User: An aspartate in the middle of an acidic loop marks this site on the PDZ domain of mouse phosphatidylinositol 3,4,5-trisphosphate-dependent Rac exchanger 1 protein. The binder is an antibody Fv, numbered sequentially along each chain.

Target: RLLIPPQEDDYGFDLEEKNKAVVVKSVQRGSLAEMAGLQAGRKIYSINEDLVFLRPFSEVETILNQFFCSRRPLRLLVA

Starting design: VH: QVQLVQSGAEVKKPGASVKVSCKAFGYSILDSYIHWVRQAPGQGLEWVGWINPADGRTNYAQKFQGRVTMTRDTSISTAYMELSRLRSDDTAVYYCARRQVTRRYLDIWGQGTMVTVSS VL: DIQMTQSPSSVSASVGDRVTIACRASESVGSFLNWYQQRPGKAPQLLIYAADSLQSGVPSRFSGSGSGTDFTLTINSLQPEDFATYYCQQKLLRRYTFGGGTKLEIK

Modelled complex:
């Protein structure tokens, strides 16, 4: 489980949908996400207690945008 | 349809200011950043800066620091870029573009606003 | 600041050709490299993000590859609508930087 604070204009990583799963596509070098231990290829199970693996990817993106714009840290459960 | 629609072309004299608007349709501007990118005639793309419309925070390219001000009016879903103390080399098309926080790219672009600075 | 160098600055090609465009960063950007297409008189449009991921609605004849400092955009079986200028773009830390562009012209 990882805690990623918001950076100035993003969380420092990109997501993609693979086989209906939410997967970390890439992690920015030097980002708070990298420092928290997030790695590309990891499957995300939940974000701030939201079970994102049960949601359409577009809804996950909307939730993430809303968390960021309110400056919330992300509590990620990854596999 | 998600789109960004910008104000019309402007002709200004050196030393003046210009304010370009960018109105968002089809999504909430509170859920994304608005970037400004300019392109001088025959030249490439140059990043000017971004604004977070939700709280008004901005980040400007160093070249424009002190001359550019980005603002927004969320009640009309509109972002603004104002550039002061205009010079002839500020002549360019100015684009606004959307960036979602989950993305490191500009996915929706406005049509561009030509700003011509001539004596 | 990261310098983004595109090569070649222009390419002449025929419909049906395969074209490859290069982008080099002055320091590693990992996989954070995007490609945009700009048709004459139009705003840029995203083609490729994260080095090799195709944006929705972009034809499969476009592909991207690379990581670190060296990246390529490849267009297979060139179509008339592909004659445009292509820009690479990166985001590292707080900066957004575009390459100088590659103009693809019809032969």
């Amino acid at each position: 489980r990882l805690l990623i604070p918001p950076q100035e204009d993003d969380y420092g990583f990109d997501l993609e949908e693979k086989n209906k799963a939410v997967v970390v596509k890439s992690v920015q070098r030097g980002s708070l996400a990298e420092m928290a231990g997030l790695q590309a290829g990891r499957k995300i199970y939940s974000i701030n207690e939201d079970l994102v693996f049960l949601r359409p990817f577009s809804e996950v993106e909307t939730i993430l945008n809303q968390f960021f714009c309110s400056r919330r840290p992300l509590r990620l459960l990854v596999a | 349809q998600v789109q960004l629609v910008q104000s019309g072309a402007e002709v200004k004299k050196p030393g003046a200011s210009v304010k370009v608007s960018c109105k968002a349709f089809g999504y909430s501007i509170l859920d994304s950043y608005i970037h400004w990118v300019r392109q001088a005639p025959g030249q490439g793309l140059e990043w000017v800066g971004w604004i977070n419309p939700a709280d008004g925070r901005t980040n400007y390219a160093q070249k424009f620091q002190g001359r550019v001000t980005m603002t927004r009016d969320t009640s009309i879903s509109t972002a603004y870029m104002e550039l002061s103390r205009l010079r002839s080399d500020d002549t360019a098309v100015y684009y606004c573009a959307r960036r979602q926080v989950t993305r490191r790219y500009l996915d929706i672009w406005g049509q561009g606003t030509m700003v011509t600075v001539s004596s | 600041d990261i310098q983004m160098t595109q090569s070649p600055s222009s390419v002449s090609a025929s419909v049906g050709d395969r074209v490859t465009i290069a982008c080099r960063a002055s320091e590693s950007v990992g996989s954070f490299l995007n490609w945009y297409q700009q048709r004459p008189g139009k705003a840029p449009q995203l083609l490729i993000y994260a080095a090799d991921s195709l944006q929705s609605g972009v034809p499969s004849r476009f592909s991207g590859s690379g990581s670190g400092t060296d990246f390529t955009l490849t267009i297979n079986s060139l179509q008339p609508e592909d004659f445009a200028t292509y820009y690479c773009q990166q985001k590292l830390l707080r900066r957004y930087t575009f390459g100088g562009g590659t103009k693809l012209e019809i032969k």

Advisor: All structures and outcomes here come from computational prediction, not measurement. Each step is compared with the template, the best design so far.

User: Is this binder improved by heavy-chain p.Trp50Glu and p.Thr102Met?

Advisor: It appears not; predicted binding worsens. In the template, heavy-chain Trp50 lies against target Glu8 and Asp9, while heavy-chain Thr102 hydrogen-bonds to target Glu61. The variant has no reliable pose, but the acidic loop may repel the new glutamate.

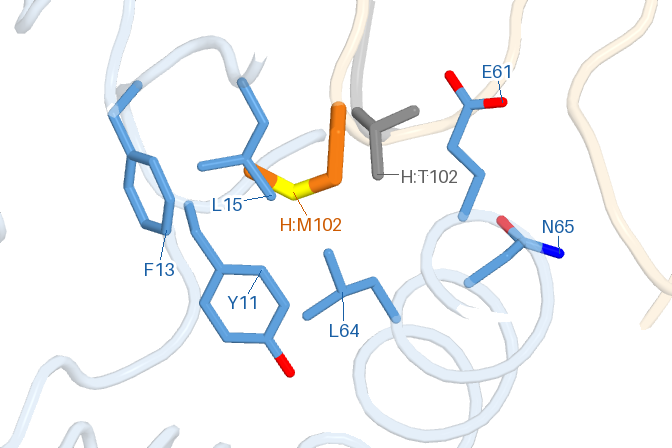
Heavy-chain p.Thr102Met, with the old side chain gray, the new one orange and target residues, including Glu61, Leu64 and Asn65, blue. These views use one predicted model apiece and draw its polar contacts as dashes; the text goes by what most predictions agree on, which may be fewer bonds.

User: Up, down or flat: how do heavy-chain p.Trp50His and p.Val101Thr affect binding?

Advisor: Down, by prediction. Heavy-chain Val101 normally nestles against target Asp10, Asn65 and Phe68. A more polar residue there, or a smaller ring beside the acidic loop, could weaken packing, though the new contacts are uncertain.

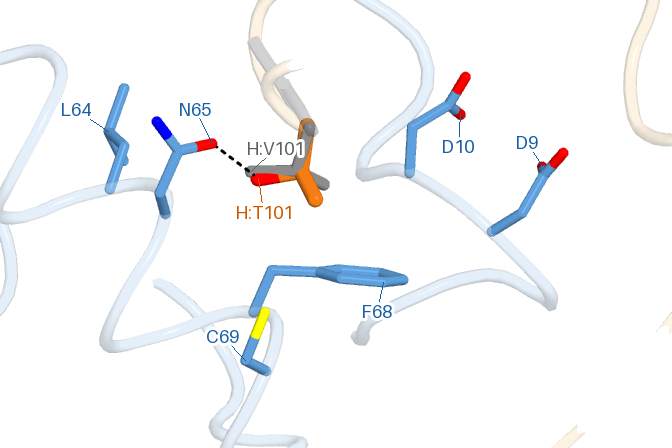
Heavy-chain p.Val101Thr with target Asp10, Asn65 and Phe68.

User: Do heavy-chain p.Arg57Gly, p.Gln100Ile and p.Thr102Gly improve binding, or are they a liability?

Advisor: They're a predicted liability. They remove a positive charge near target Arg71, but also replace side chains meeting the target helix at Glu61, Leu64 and Asn65. Glycine may loosen the binder's loops, although there is no dependable structure to check.

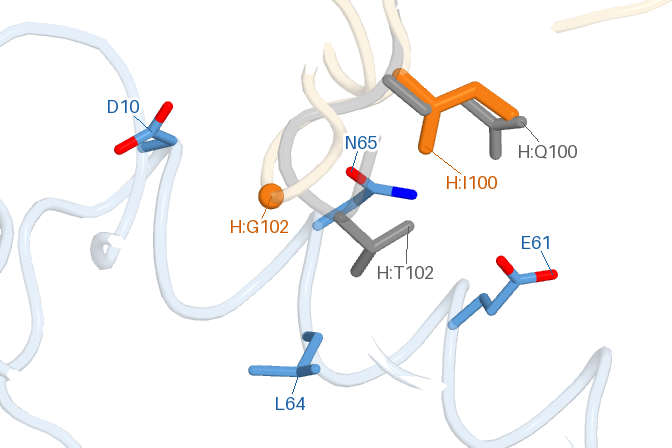
Heavy-chain p.Thr102Gly and p.Gln100Ile, laid onto the template's pose, with target Glu61, Leu64 and Asn65.

User: Is the binder improved by heavy-chain p.Arg57Tyr and p.Thr102Val?

Advisor: It appears not; predicted binding hardly changes. The tyrosine finds no lasting partner. The valine gives up threonine's hydrogen bond to target Glu61 but rests on Leu64 and Asn65, bonding to the latter through its backbone, perhaps an even trade.

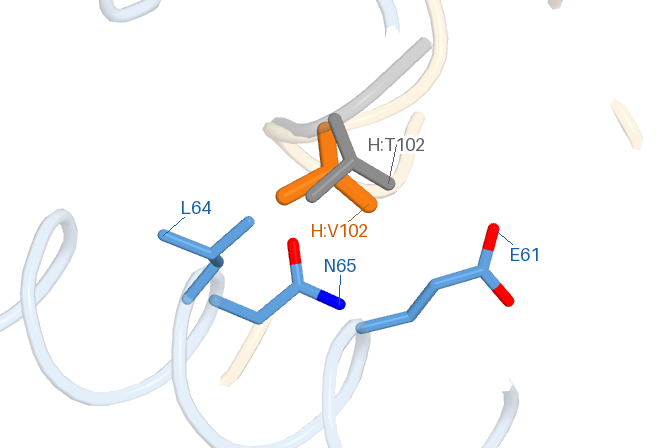
Heavy-chain p.Thr102Val with target Glu61, Leu64 and Asn65.

User: Up, down or flat for heavy-chain p.Val101Trp and p.Arg104Gly?

Advisor: Flat, as modelled. The tryptophan reaches beyond valine's contacts to target Tyr11, Phe13 and Leu64, while the glycine forfeits arginine's salt bridges to target Asp10 and Asp14. Extra hydrophobic burial may offset the lost charge pairing.

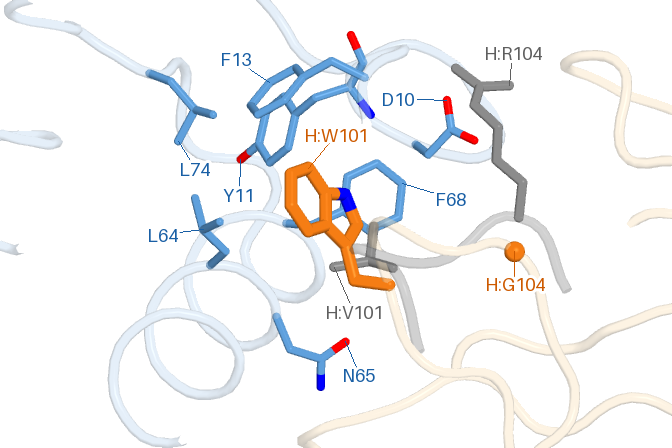
Heavy-chain p.Val101Trp and p.Arg104Gly with target Asp10, Tyr11, Phe13 and Phe68.

User: Do heavy-chain p.Gln100Ile and p.Thr102Gly with light-chain p.Tyr96Trp help, or are they a liability?

Advisor: They're a computed liability. The swaps remove hydroxyls that bond to target Glu61 and Asp9 and alter the side chain beside Asn65. The variant cannot be placed reliably, so the cause stays open.

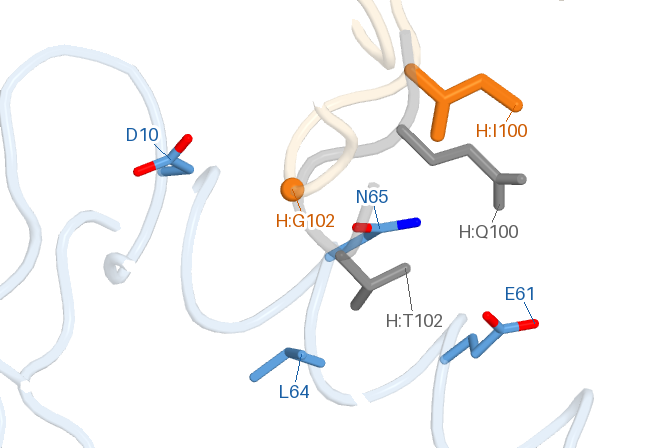
Heavy-chain p.Thr102Gly and p.Gln100Ile with target Glu61, Leu64 and Asn65.

User: Is the binder improved by heavy-chain p.Leu30Tyr and p.Arg104Ser?

Advisor: It appears not; expected binding is about the same. The tyrosine only grazes target Cys69, as leucine does. The serine loses arginine's salt bridges but hydrogen-bonds to target Asp14, which may compensate.

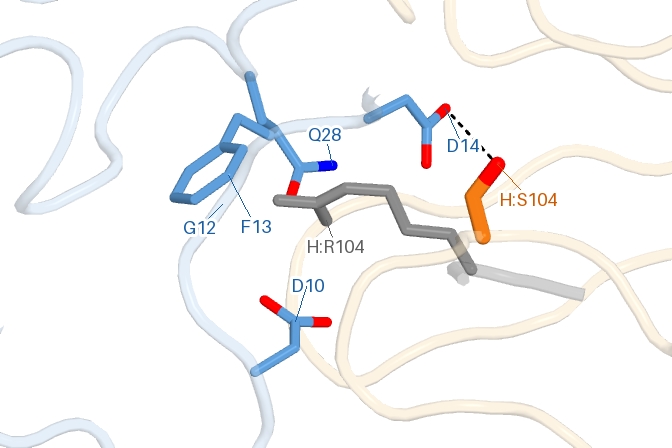
Heavy-chain p.Arg104Ser with target Asp10, Asp14 and Gln28.

User: Up, down or flat for heavy-chain p.Arg104Asn with light-chain p.Ser28Val?

Advisor: Down, in the prediction. The arginine's pairing with target Asp10 and Asp14 goes, while light-chain Ser28 has no stable contact to lose. No trustworthy pose emerges, and lost charge alone is a poor explanation, since the glycine and serine variants hold level.

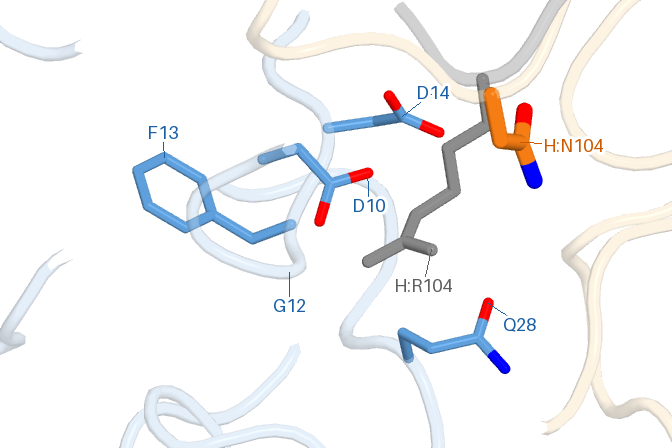
Heavy-chain p.Arg104Asn with target Asp10, Asp14 and Gln28.

User: Does heavy-chain p.Thr102Gly with light-chain p.Arg94Tyr improve binding, or is it a liability?

Advisor: It's a predicted liability. The threonine's hold on target Glu61 and Leu64 is removed, along with the arginine's salt bridge to target Glu8. The new arrangement is unresolved. Every variant with this glycine fares worse, though it never comes alone.

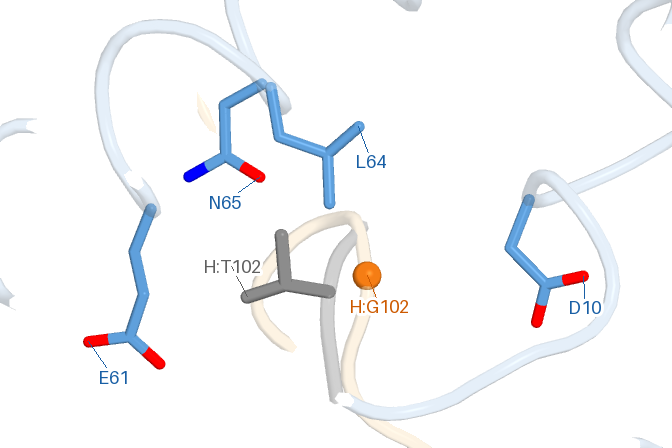
Heavy-chain p.Thr102Gly with target Glu61, Leu64 and Asn65.

User: Is the binder improved by heavy-chain p.Gln100Tyr and p.Arg104Ser with light-chain p.Ser31Thr?

Advisor: It appears not; modelled binding stays level. Like the residues they replace, the tyrosine leans on target Asn65 and the threonine brushes target Ser26. The serine again bonds to target Asp14, and heavy-chain Arg99 picks up a salt bridge to target Asp10, possibly covering for the missing arginine.

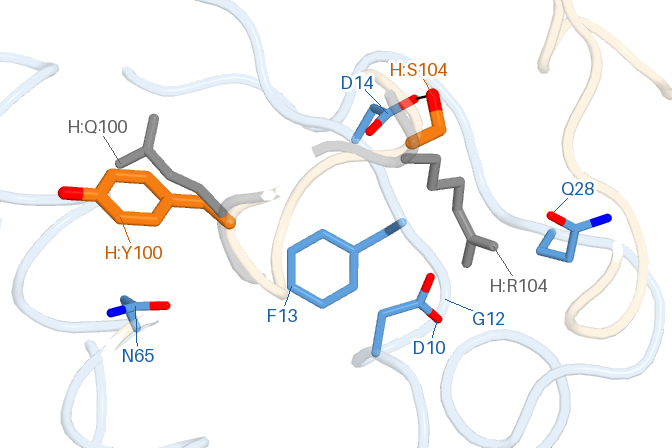
Heavy-chain p.Arg104Ser and p.Gln100Tyr with target Asp10, Asp14 and Asn65.

User: Up, down or flat for heavy-chain p.Leu30Phe with light-chain p.Asp52Gln?

Advisor: Down, as computed. The original leucine only skims target Cys69, whereas the aspartate forms a salt bridge with target Lys25. Losing that pair seems the likelier cause, though no reliable structure confirms it.

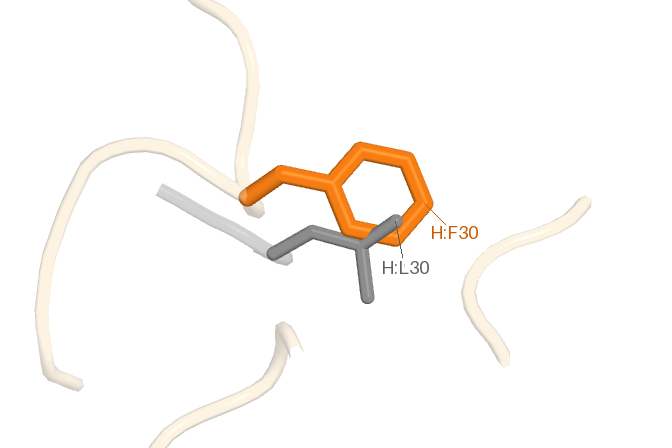
Heavy-chain p.Leu30Phe, with no target residue close enough to draw.

User: Does heavy-chain p.Thr102Val with light-chain p.Leu92Gln help, or is it a liability?

Advisor: It improves predicted binding, and this variant replaces the starting design as the template. The valine trades a hydrogen bond for packing against target Glu61, keeping Leu64. The glutamine lightly touches target Gln28 and Arg29, and light-chain Phe32 gains contact with target Asp14. The same valine appears in an earlier neutral pair, so these contacts don't fully explain the gain.

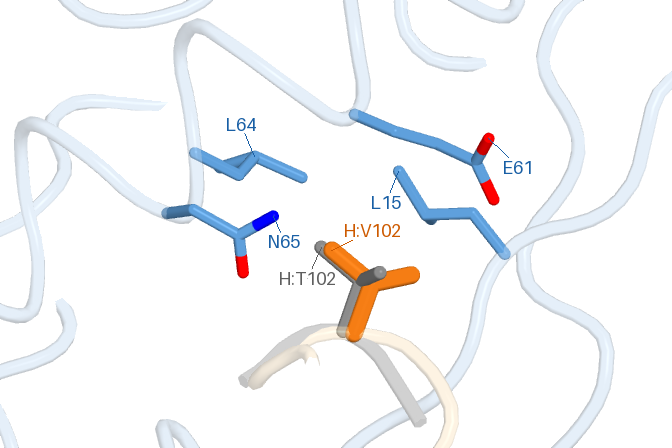
Heavy-chain p.Thr102Val with target Leu15, Glu61, Leu64 and Asn65.

User: Is the binder improved by heavy-chain p.Tyr33Phe and p.Asn52Phe?

Advisor: It appears so in the prediction, and both swaps join the template. Hydrogen bonds to the target backbone at Glu8 and Cys69 disappear, but both new rings sit against target Phe68. Covering that hydrophobic side chain plausibly outweighs the lost bonds.

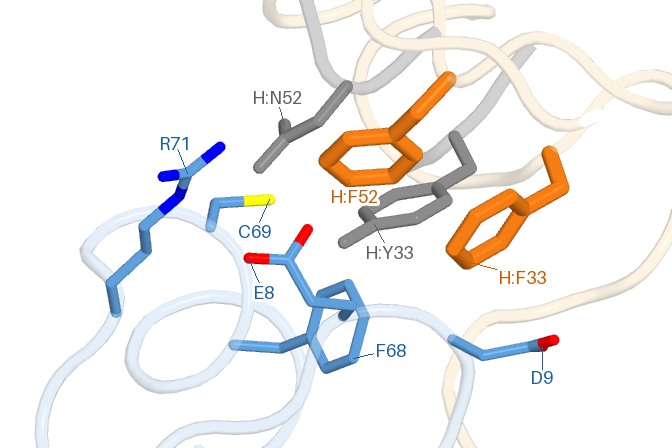
Heavy-chain p.Tyr33Phe and p.Asn52Phe with target Asp9, Phe68 and Cys69.

User: Up, down or flat for heavy-chain p.Arg99Ser with light-chain p.Tyr96Arg?

Advisor: Down, by prediction. The new arginine pairs with target Asp10, but target Asp9 loses its bonds to both replaced residues, plus its contacts with heavy-chain Phe33 and light-chain Lys91. A nearby positive charge apparently cannot replace that network.

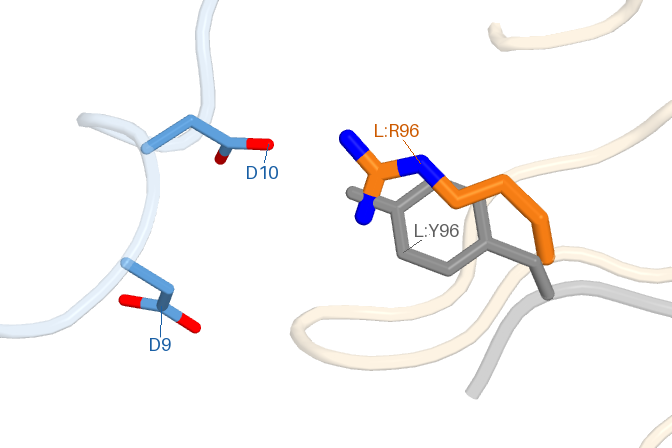
Light-chain p.Tyr96Arg with target Asp9 and Asp10.

User: Does heavy-chain p.Ala54Asn with light-chain p.Gln92Asp improve binding, or is it a liability?

Advisor: It improves modelled binding, and both swaps carry forward. The asparagine gains only a glancing contact with target Cys69, and the aspartate, like glutamine, just brushes target Gln28. The benefit may be indirect, as light-chain Leu93 settles onto target Gly30 and Ser31, and heavy-chain Arg99 onto target Asp9.

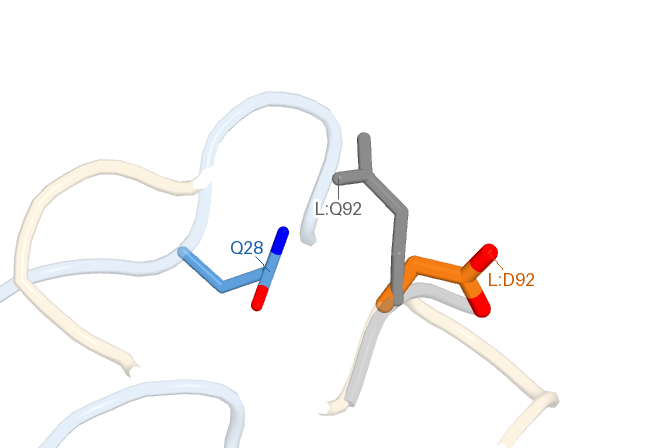
Light-chain p.Gln92Asp with target Gln28.

User: Is the binder improved by heavy-chain p.Arg57Asp and p.Arg104His with light-chain p.Ser53Asp?

Advisor: It appears so, as computed, and all three enter the template. Heavy-chain Asp57 gives up a salt bridge to target Glu8 but removes a like charge beside target Arg71, which now pairs with heavy-chain Asp55. The histidine replaces arginine's salt bridge to target Asp10 with hydrogen bonds and packing at Asp10 and Asp14. Light-chain Asp53 turns a hydrogen bond with target Lys25 into a salt bridge, despite lying near target Glu16. Any of these may contribute.

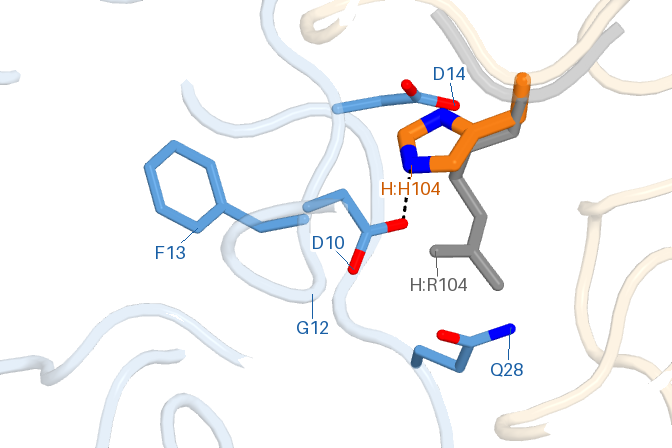
Heavy-chain p.Arg104His with target Asp10, Asp14 and Gln28.

User: Up, down or flat for heavy-chain p.Phe52Asn with light-chain p.Phe32Lys?

Advisor: Down, and by a large predicted margin. The lysine pairs with target Asp10 but abandons the ring's broad contact with target Phe13, Asp14, Ser26, Val27 and Gln28. The asparagine regains its bond to the backbone of target Cys69 but leaves Phe68. Target Asp9 also loses bonds to heavy-chain Trp50 and Arg99. Polar contacts seem a poor substitute for these rings, though their separate shares are unknown.

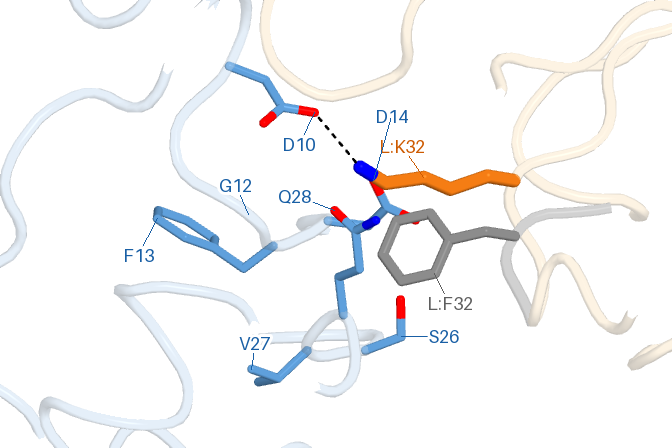
Light-chain p.Phe32Lys with target Asp10, Phe13, Asp14, Ser26, Val27 and Gln28.

User: Do heavy-chain p.Gln100Ile and p.Leu106Phe improve binding, or are they a liability?

Advisor: Neither; they're predicted to be neutral, so the template stays. Neither original residue holds the target steadily; the isoleucine just reaches target Asn65, and the phenylalanine finds no firm partner. This hints that the isoleucine is not the problem in the earlier steps, although the template differs.

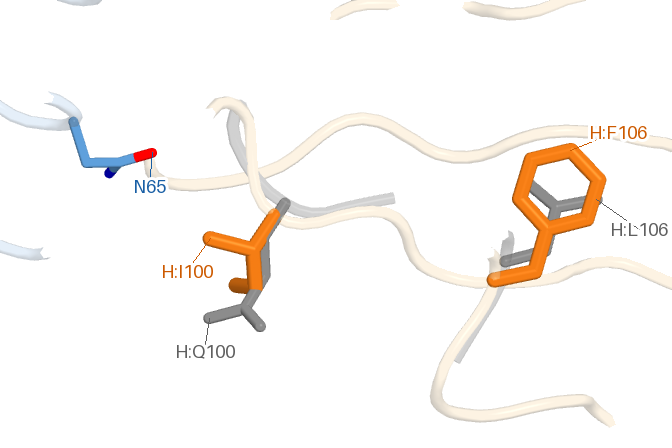
Heavy-chain p.Gln100Ile and p.Leu106Phe with target Asn65.

User: Which design is best overall?

Advisor: The current template, which has a confidently modelled interface and is predicted to bind far better than the start. It carries heavy-chain p.Tyr33Phe, p.Asn52Phe, p.Ala54Asn, p.Arg57Asp, p.Thr102Val and p.Arg104His, with light-chain p.Ser53Asp and p.Leu92Asp.

Final design: VH: QVQLVQSGAEVKKPGASVKVSCKAFGYSILDSFIHWVRQAPGQGLEWVGWIFPNDGDTNYAQKFQGRVTMTRDTSISTAYMELSRLRSDDTAVYYCARRQVVRHYLDIWGQGTMVTVSS VL: DIQMTQSPSSVSASVGDRVTIACRASESVGSFLNWYQQRPGKAPQLLIYAADDLQSGVPSRFSGSGSGTDFTLTINSLQPEDFATYYCQQKDLRRYTFGGGTKLEIK

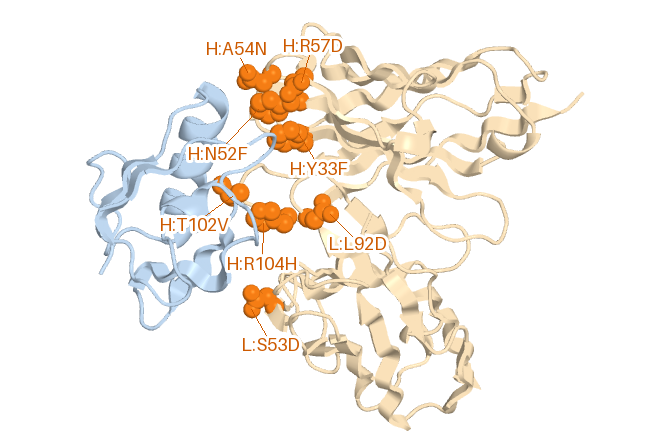
The whole final complex, with the target pale blue, the binder pale orange and side chains that differ from the start as orange spheres.

User: What does this target want from a binder?

Advisor: The predictions favor surrounding target Asp9 with positive charges and hydrogen-bond donors: heavy-chain Trp50 and Arg99, and light-chain Lys91 and Tyr96. Along the target helix they favor hydrophobic side chains, with heavy-chain Phe33, Phe52 and Val101 around target Phe68 and heavy-chain Val102 on target Leu64, while heavy-chain Arg103 pairs with target Glu61.

The target strands suit an aromatic ring at light-chain position 32, and acids at light-chain positions 52 and 53 facing target Lys25. Acids also appear to suit the surroundings of target Arg71. Heavy-chain position 104 need not be arginine, as histidine reaches both target Asp10 and Asp14.

Because the swaps come in groups, the cautions are inferences: avoid glycine at heavy-chain position 102, polar replacements for the interface phenylalanines, loss of the charge at light-chain Asp52, and dismantling the network around target Asp9.